Side-chain substitutions in a nanobody modelled against a helix-turn-helix protein

The starting design was a nanobody that sat against the helices and C-terminal end of its target, a helix-turn-helix domain-containing protein from Lactobacillales. Plausible as they may be, all structures and binding effects described here were computed, not measured.

Target: MTEMKILLSDDQMGIISTQLSDLITSEIEKIKTQENLQHRYMNKKQTCNYLQVSNNTLDGWIKDGLPLIQIHGSNRYDRIAIDQWLASLAK

Starting nanobody: QVQLQESGGGLVQPGGSLRLSCAASGSISNVYATGWYRQAPGKQREPVAISLRRGGAVYAEPVKGRFTISRDNAQNKVYLQMNSLKPEDTAVYYCWLRLEGEEPPSWGQGTQVTVSS

Computed backbone of the complex, before any changes:
């Protein structure tokens, strides 16, 4: 399984140009990833502000399945998990 | 499964307003979540607004402060009020709705919104 015949066509220069483009794009994504990690984990107040809802509304969303992380009696809110949960409601 | 039909799309000048309507074929009083997606030519569908049964709504960043989702359970309709429209809002808009216990959610067929001078 998995033996690939490599077709070395006249497109090798196109591949190199694409690889250069990909390198630039990859560097941009690293910067975006670092900024996302800085804002990923939130307390309850930050979560209400992010979602633009009241504490009571957030409590209701938690009862309906909004993800949270409980550590030593403290609640943490993973912004990525919340965005995924919201997206899942349409799937 | 409930059937959904969008209406209210059309051509509007930048800065204008439209109200999209999503008519459901049956009662929506037991809605769990509902929302709107849009798809511009050559782009992937993207979420616009989500409303949950316990109240509150979440909006995509480009539309915050300009769009408002609402429901009228008596008429079995979901609305999207769109103000301060921009050419970037040009897309086909789809409503979706999930009733309690329903999987997968129901989707409409879409309504075209075009924002252009």
């Amino acid at each position: 399984m998995t033996e690939m015949k490599i077709l070395l066509s006249d497109d090798q220069m196109g591949i190199i140009s694409t690889q250069l483009s990909d390198l630039i794009t990859s560097e941009i994504e690293k910067i975006k990833t670092q900024e996302n990690l800085q804002h990923r984990y939130m307390n309850k107040k930050q979560t209400c502000n992010y979602l633009q809802v009241s504490n009571n509304t957030l409590d209701g969303w938690i009862k309906d399945g909004l993800p949270l992380i409980q550590i030593h009696g403290s609640n943490r809110y993973d912004r990525i998990a919340i965005d995924q949960w919201l997206a899942s409601l349409a799937k | 499964q409930v059937q959904l039909q969008e209406s209210g799309g059309g051509l509007v000048q930048p800065g204008g307003s439209l109200r999209l309507s999503c008519a459901a074929s049956g009662s929506i009083s037991n809605v769990y979540a509902t929302g709107w997606y849009r798809q511009a030519p050559g782009k992937q569908r993207e979420p616009v607004a989500i409303s949950l049964r316990r109240g509150g709504a979440v909006y995509a960043e480009p539309v915050k402060g300009r769009f408002t989702i609402s429901r009228d359970n008596a008429q079995n309709k979901v609305y999207l009020q769109m103000n301060s429209l921009k050419p970037e809002d040009t897309a086909v808009y789809y409503c979706w709705l999930r009733l309690e216990g329903e999987e997968p959610p129901s989707w409409g067929q879409g309504t075209q919104v075009t924002v252009s001078s």

Residues are numbered sequentially along each chain, without an antibody scheme. The nanobody's CDR2 laid Ile50, Leu52 and Val58 on a hydrophobic patch formed by target Trp61, Trp85, Leu86 and Leu89, while Arg53 and Arg54 made salt bridges with target Asp64. Tyr32 in CDR1 touched target Asp64 and Leu89. CDR3 and nearby framework residues gathered around the target's last residues, Leu89, Ala90 and Lys91.

The first mutant had serine in place of Gly56 in CDR2, which was predicted to worsen binding greatly. The glycine had only grazed target Val53, Thr57 and Trp61, and the mutant had no reliable pose. The loop may need glycine's flexibility or small size here.

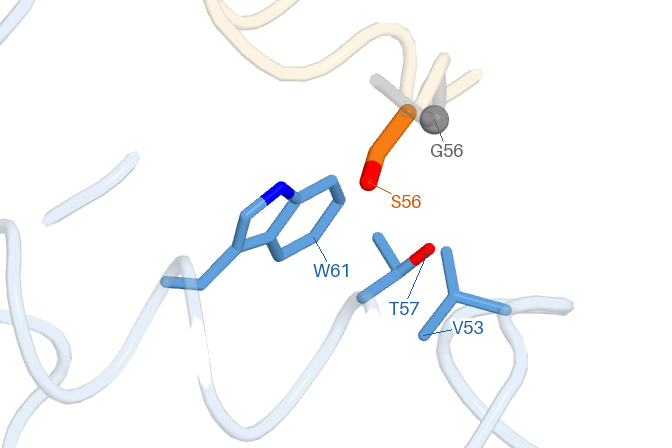
Serine in place of Gly56, overlaid on the earlier pose near target Val53, Thr57 and Trp61, with the old side chain gray, the new orange and the target blue. Only one of the repeated predictions is pictured each time, with dashes for its possible hydrogen bonds; a bond that most other predictions lack is treated as absent in the text.

Aspartate in place of Pro105 in CDR3 was evaluated, and the prediction was strongly unfavorable. Proline had rested on target Ala90 and Lys91, whereas the mutant could not be placed with confidence. A carboxylate probably suits this close, nonpolar contact poorly, despite the neighboring lysine.

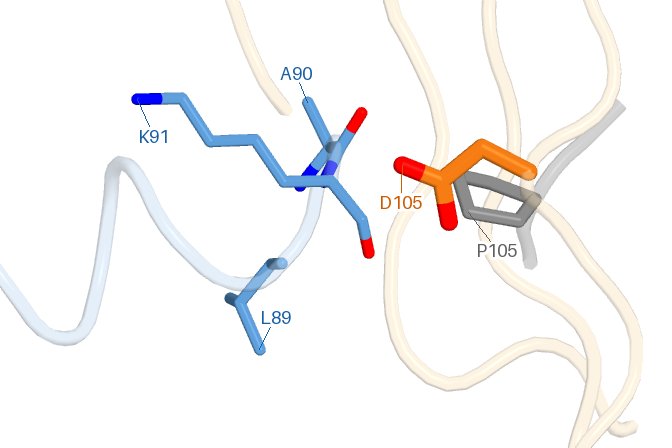
Aspartate in place of Pro105, overlaid on the earlier pose beside target Leu89, Ala90 and Lys91.

For the mutant with tyrosine in place of Arg53 and glutamine in place of Arg54, predicted affinity declined steeply. Neither replacement could form the arginines' salt bridges with target Asp64, but no dependable pose emerged to show whether that was the cause.

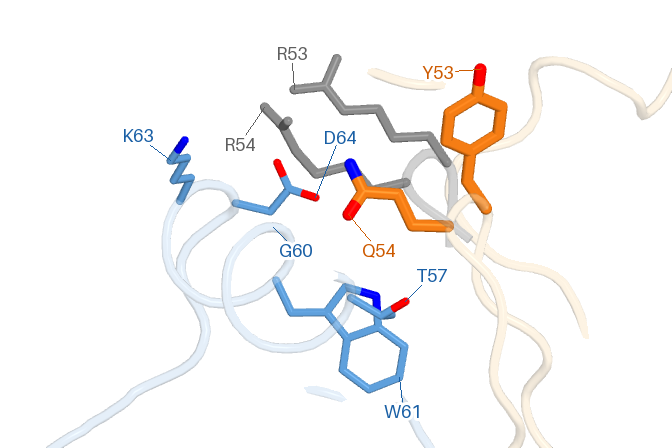
Glutamine in place of Arg54 and tyrosine in place of Arg53, with target Gly60, Trp61 and Asp64.

Arginine in place of Tyr32, threonine in place of Val58 and isoleucine in place of Pro105 together made modelled binding much worse. The original residues had touched target Asp64 and Leu89, Trp61 and Leu86, and Ala90 and Lys91, respectively. The new pose was uncertain, and no single substitution could be blamed.

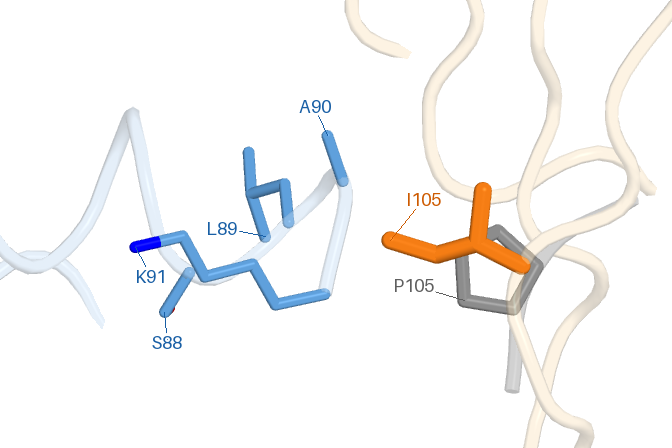
Isoleucine in place of Pro105, overlaid on the earlier pose near target Ala90 and Lys91.

With tyrosine in place of both Arg53 and Gly55, and tryptophan in place of Arg98, the computed verdict was strongly unfavorable. The old residues had supplied a salt bridge to target Asp64 and hydrogen bonds to target Trp61, Leu89 and Lys91. Bulky rings may have crowded these sites, though no credible pose was found.

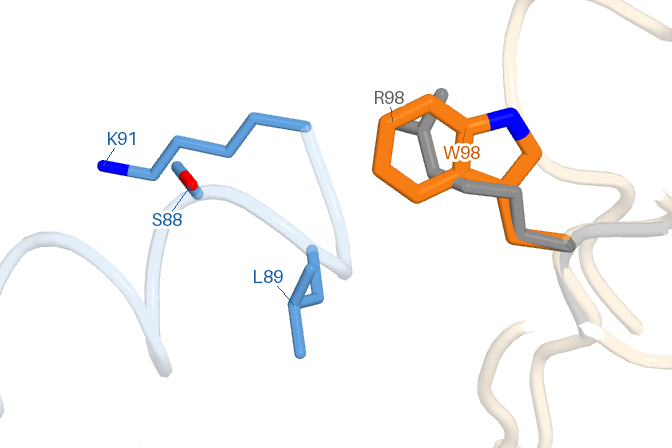
Tryptophan in place of Arg98, overlaid on the earlier pose near target Ser88, Leu89 and Lys91.

For the mutant with phenylalanine in place of Tyr32, tyrosine in place of Ile50 and proline in place of Gly55, predicted affinity held steady, and the substitutions were not kept. Phenylalanine preserved the packing but lost the hydrogen bond to the backbone of target Asp64. The new tyrosine reached target Ala87 as well as Leu86, and the backbone hydrogen bond at position 55 shifted from target Trp61 to Thr57. Gains and losses may have cancelled.

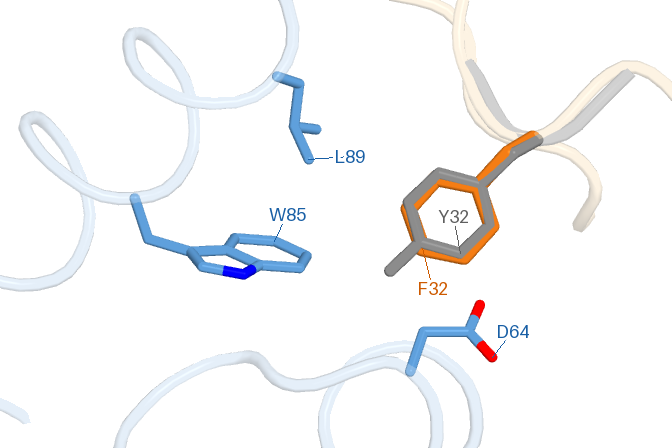
Phenylalanine in place of Tyr32, with target Asp64, Trp85 and Leu89.

Tryptophan in place of Tyr32 left modelled binding about the same and was not adopted. It still lay against target Asp64 but gave up the hydrogen bond and the contact with target Leu89, suggesting that a large ring could do without them.

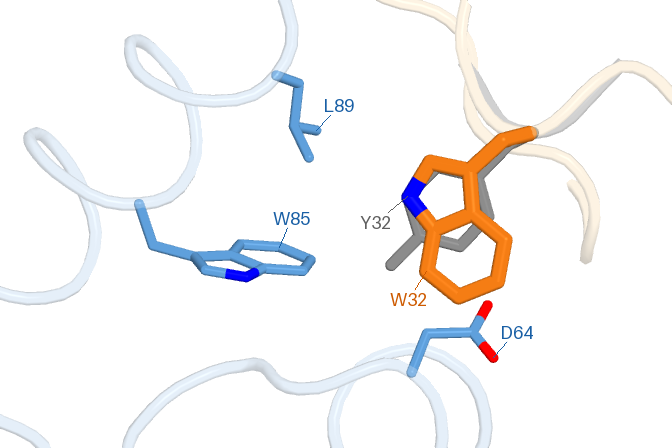
Tryptophan in place of Tyr32, with target Asp64, Trp85 and Leu89.

Asparagine in place of Gly55 received a strongly unfavorable prediction. Glycine had hydrogen-bonded to target Trp61 through its backbone, and the mutant found no convincing pose. Since proline had been tolerated in a combination, loop shape may matter more here than simply lacking a side chain.

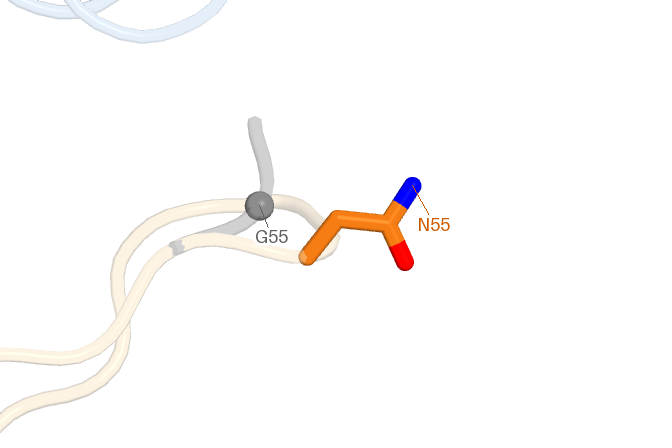
Asparagine in place of Gly55, with no target residue close enough to be drawn.

For the mutant with methionine in place of Leu52, predicted affinity improved, and it replaced the starting design as the running best. Both residues nestled against target Trp61, Trp85 and Leu89, so the contacts alone did not explain the gain. Methionine's flexible, unbranched chain may fit better against the tryptophan rings.

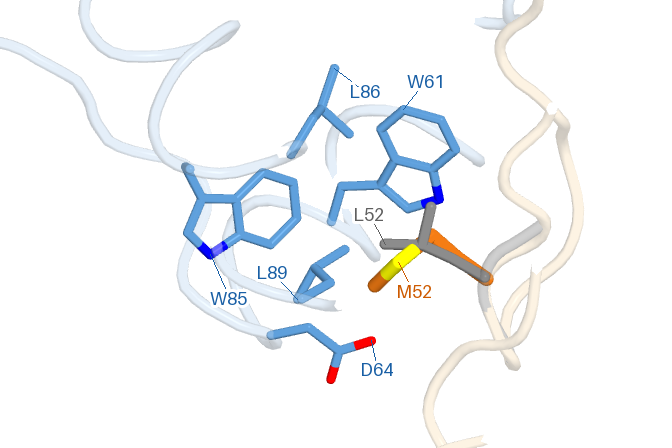
Methionine in place of Leu52, with target Trp61, Trp85 and Leu89.

Serine in place of Arg54 with tyrosine in place of Val58 improved modelled binding, and both were carried forward. Serine exchanged the salt bridge to target Asp64 for a hydrogen bond, still touching target Gly60 but no longer Lys63. Tyrosine kept valine's contact with target Leu86 but not Trp61. The nanobody's Ile50 gained target Leu89 and its Met52 gained target Asp64, so CDR2 may have settled more closely, though neither substitution was tested alone.

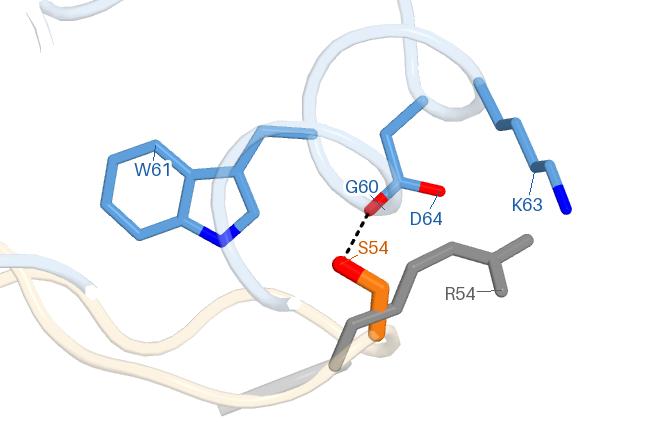
Serine in place of Arg54, with target Gly60, Lys63 and Asp64.

Phenylalanine in place of Tyr32 with tyrosine in place of Pro104 was predicted to be neutral, leaving the running best unchanged. Phenylalanine retained only the packing on target Asp64, and both it and Ile50 lost target Leu89. Neither residue at position 104 made lasting contact with the target.

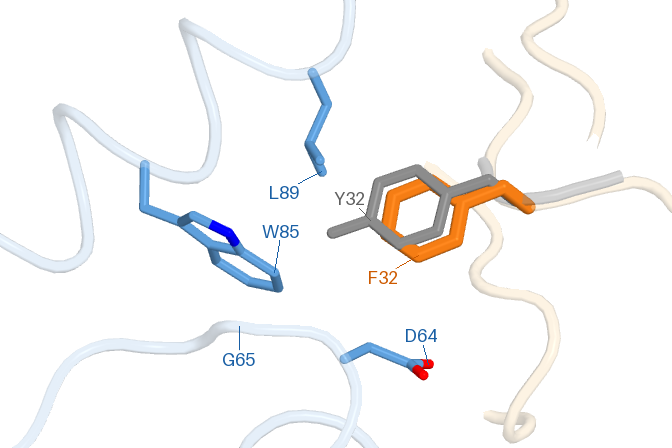
Phenylalanine in place of Tyr32, with target Asp64, Trp85 and Leu89.

For the mutant with glycine in place of Arg53, tyrosine in place of Pro104 and alanine in place of Pro105, predicted affinity improved, making it the running best. Tyr104 now leaned on target Lys91. Ala105 stayed on target Ala90 and formed a backbone-to-backbone hydrogen bond with Lys91, plausibly because alanine has the amide hydrogen that proline lacks. The nanobody's Tyr58 reached target Leu51, and its framework Lys64 bonded to the backbone of target Tyr50. The gain, attributable only to the set, came despite losing the Arg53 salt bridge, Ser54's packing on target Gly60 and Arg98's bond to target Lys91.

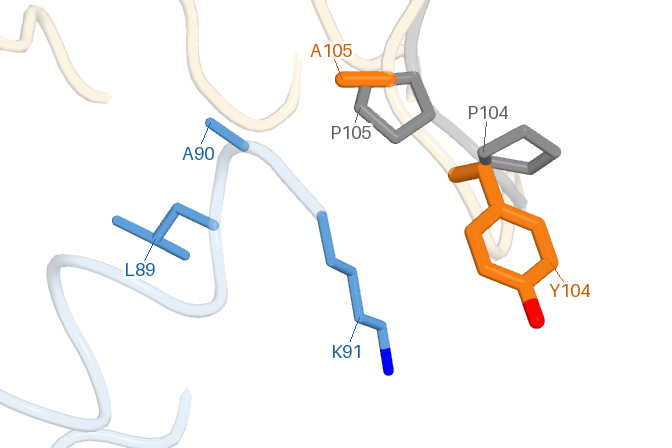
Alanine in place of Pro105 and tyrosine in place of Pro104, with target Leu89, Ala90 and Lys91.

Lysine in place of Ala105 greatly worsened modelled binding and left no trustworthy pose. Alanine had fitted against target Ala90 while bonding to Lys91. As aspartate had also fared badly, the site probably disfavors either charge and may have little spare room.

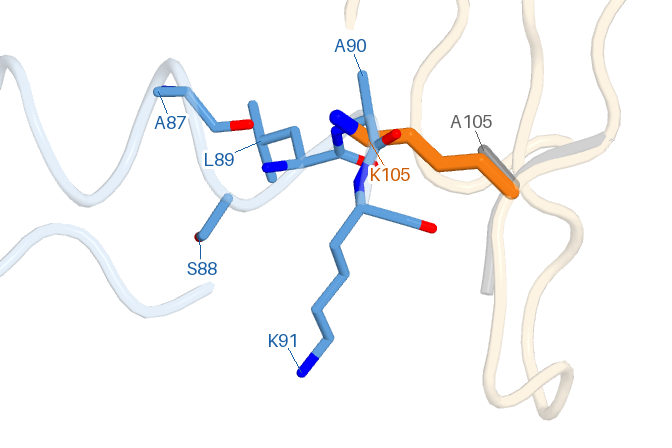
Lysine in place of Ala105, overlaid on the earlier pose near target Ala90 and Lys91.

Histidine in place of Tyr32, alanine in place of Gly55 and isoleucine in place of Arg98 drew a strongly unfavorable prediction. Removing Arg98's positive charge from beside target Lys91 might have helped, but the residues bonding to target Asp64 and Trp61 changed too. With the pose unresolved, the cause remained open.

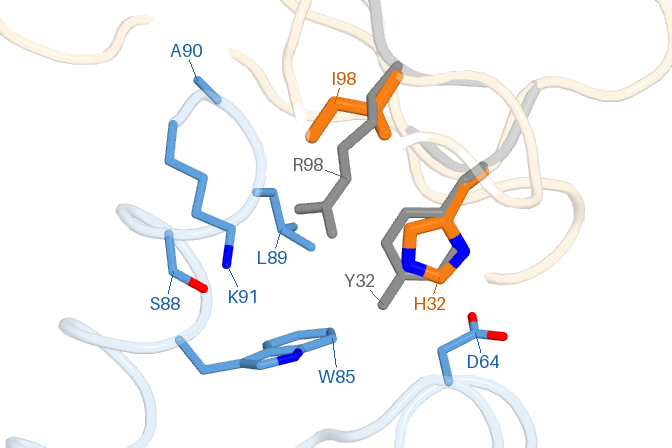
Histidine in place of Tyr32 and isoleucine in place of Arg98, overlaid on the earlier pose near target Asp64, Leu89 and Lys91.

For the mutant with aspartate in place of Tyr32, histidine in place of Tyr104 and threonine in place of Ala105, predicted affinity fell sharply, and no firm pose was obtained. Aspartate could repel target Asp64, where tyrosine had packed, while the other substitutions could disturb the hold on target Ala90 and Lys91.

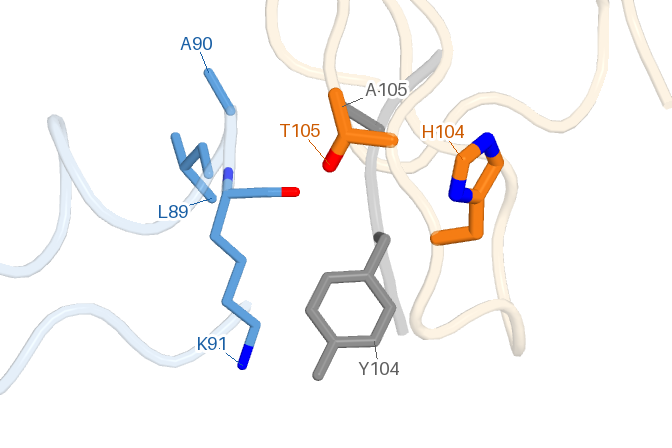
Threonine in place of Ala105 and histidine in place of Tyr104, overlaid on the earlier pose near target Ala90 and Lys91.

Leucine in place of both Tyr32 and Met52 made modelled binding far worse. Leu32 had none of tyrosine's steady contacts, Leu52 kept the hydrophobic patch but lost target Asp64, and Ile50 lost target Leu89. Both substitutions may have contributed, since leucine at 52 had already been predicted to bind less well than methionine.

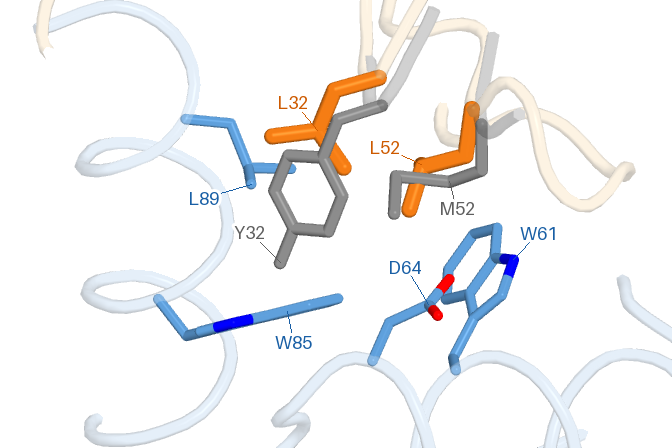
Leucine in place of Met52 and Tyr32, with target Trp61, Asp64, Trp85 and Leu89.

The best design overall carried Met52, Gly53, Ser54, Tyr58, Tyr104 and Ala105. It was predicted to bind far better than the start, with moderate confidence in its interface.

Final nanobody: QVQLQESGGGLVQPGGSLRLSCAASGSISNVYATGWYRQAPGKQREPVAISMGSGGAYYAEPVKGRFTISRDNAQNKVYLQMNSLKPEDTAVYYCWLRLEGEEYASWGQGTQVTVSS

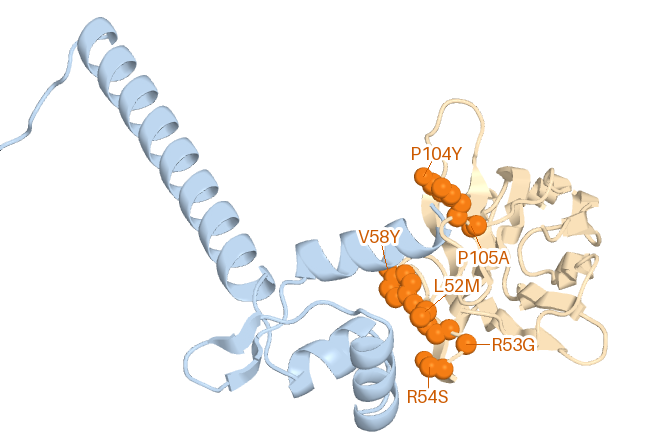
The whole final complex, with the target pale blue, the nanobody pale orange and the side chains that differ from the start as orange spheres.

The predictions favored covering the target's Trp61, Trp85, Leu86 and Leu89 with hydrophobic side chains, here the nanobody's Ile50, Met52 and Tyr58. Around target Asp64, they accepted a serine hydrogen bond from position 54 without any salt bridge, alongside tyrosine, phenylalanine or tryptophan at 32. At target Ala90 and Lys91, they favored a small, uncharged residue at 105 with a free backbone amide, paired with tyrosine at 104, while the nanobody's Tyr37, Trp96 and Trp107 enclosed Ala90. They argued most clearly against charge at 105, asparagine at 55 and serine at 56, and, on the weaker evidence of combined substitutions, against replacing Tyr32 with a charged residue, histidine or leucine.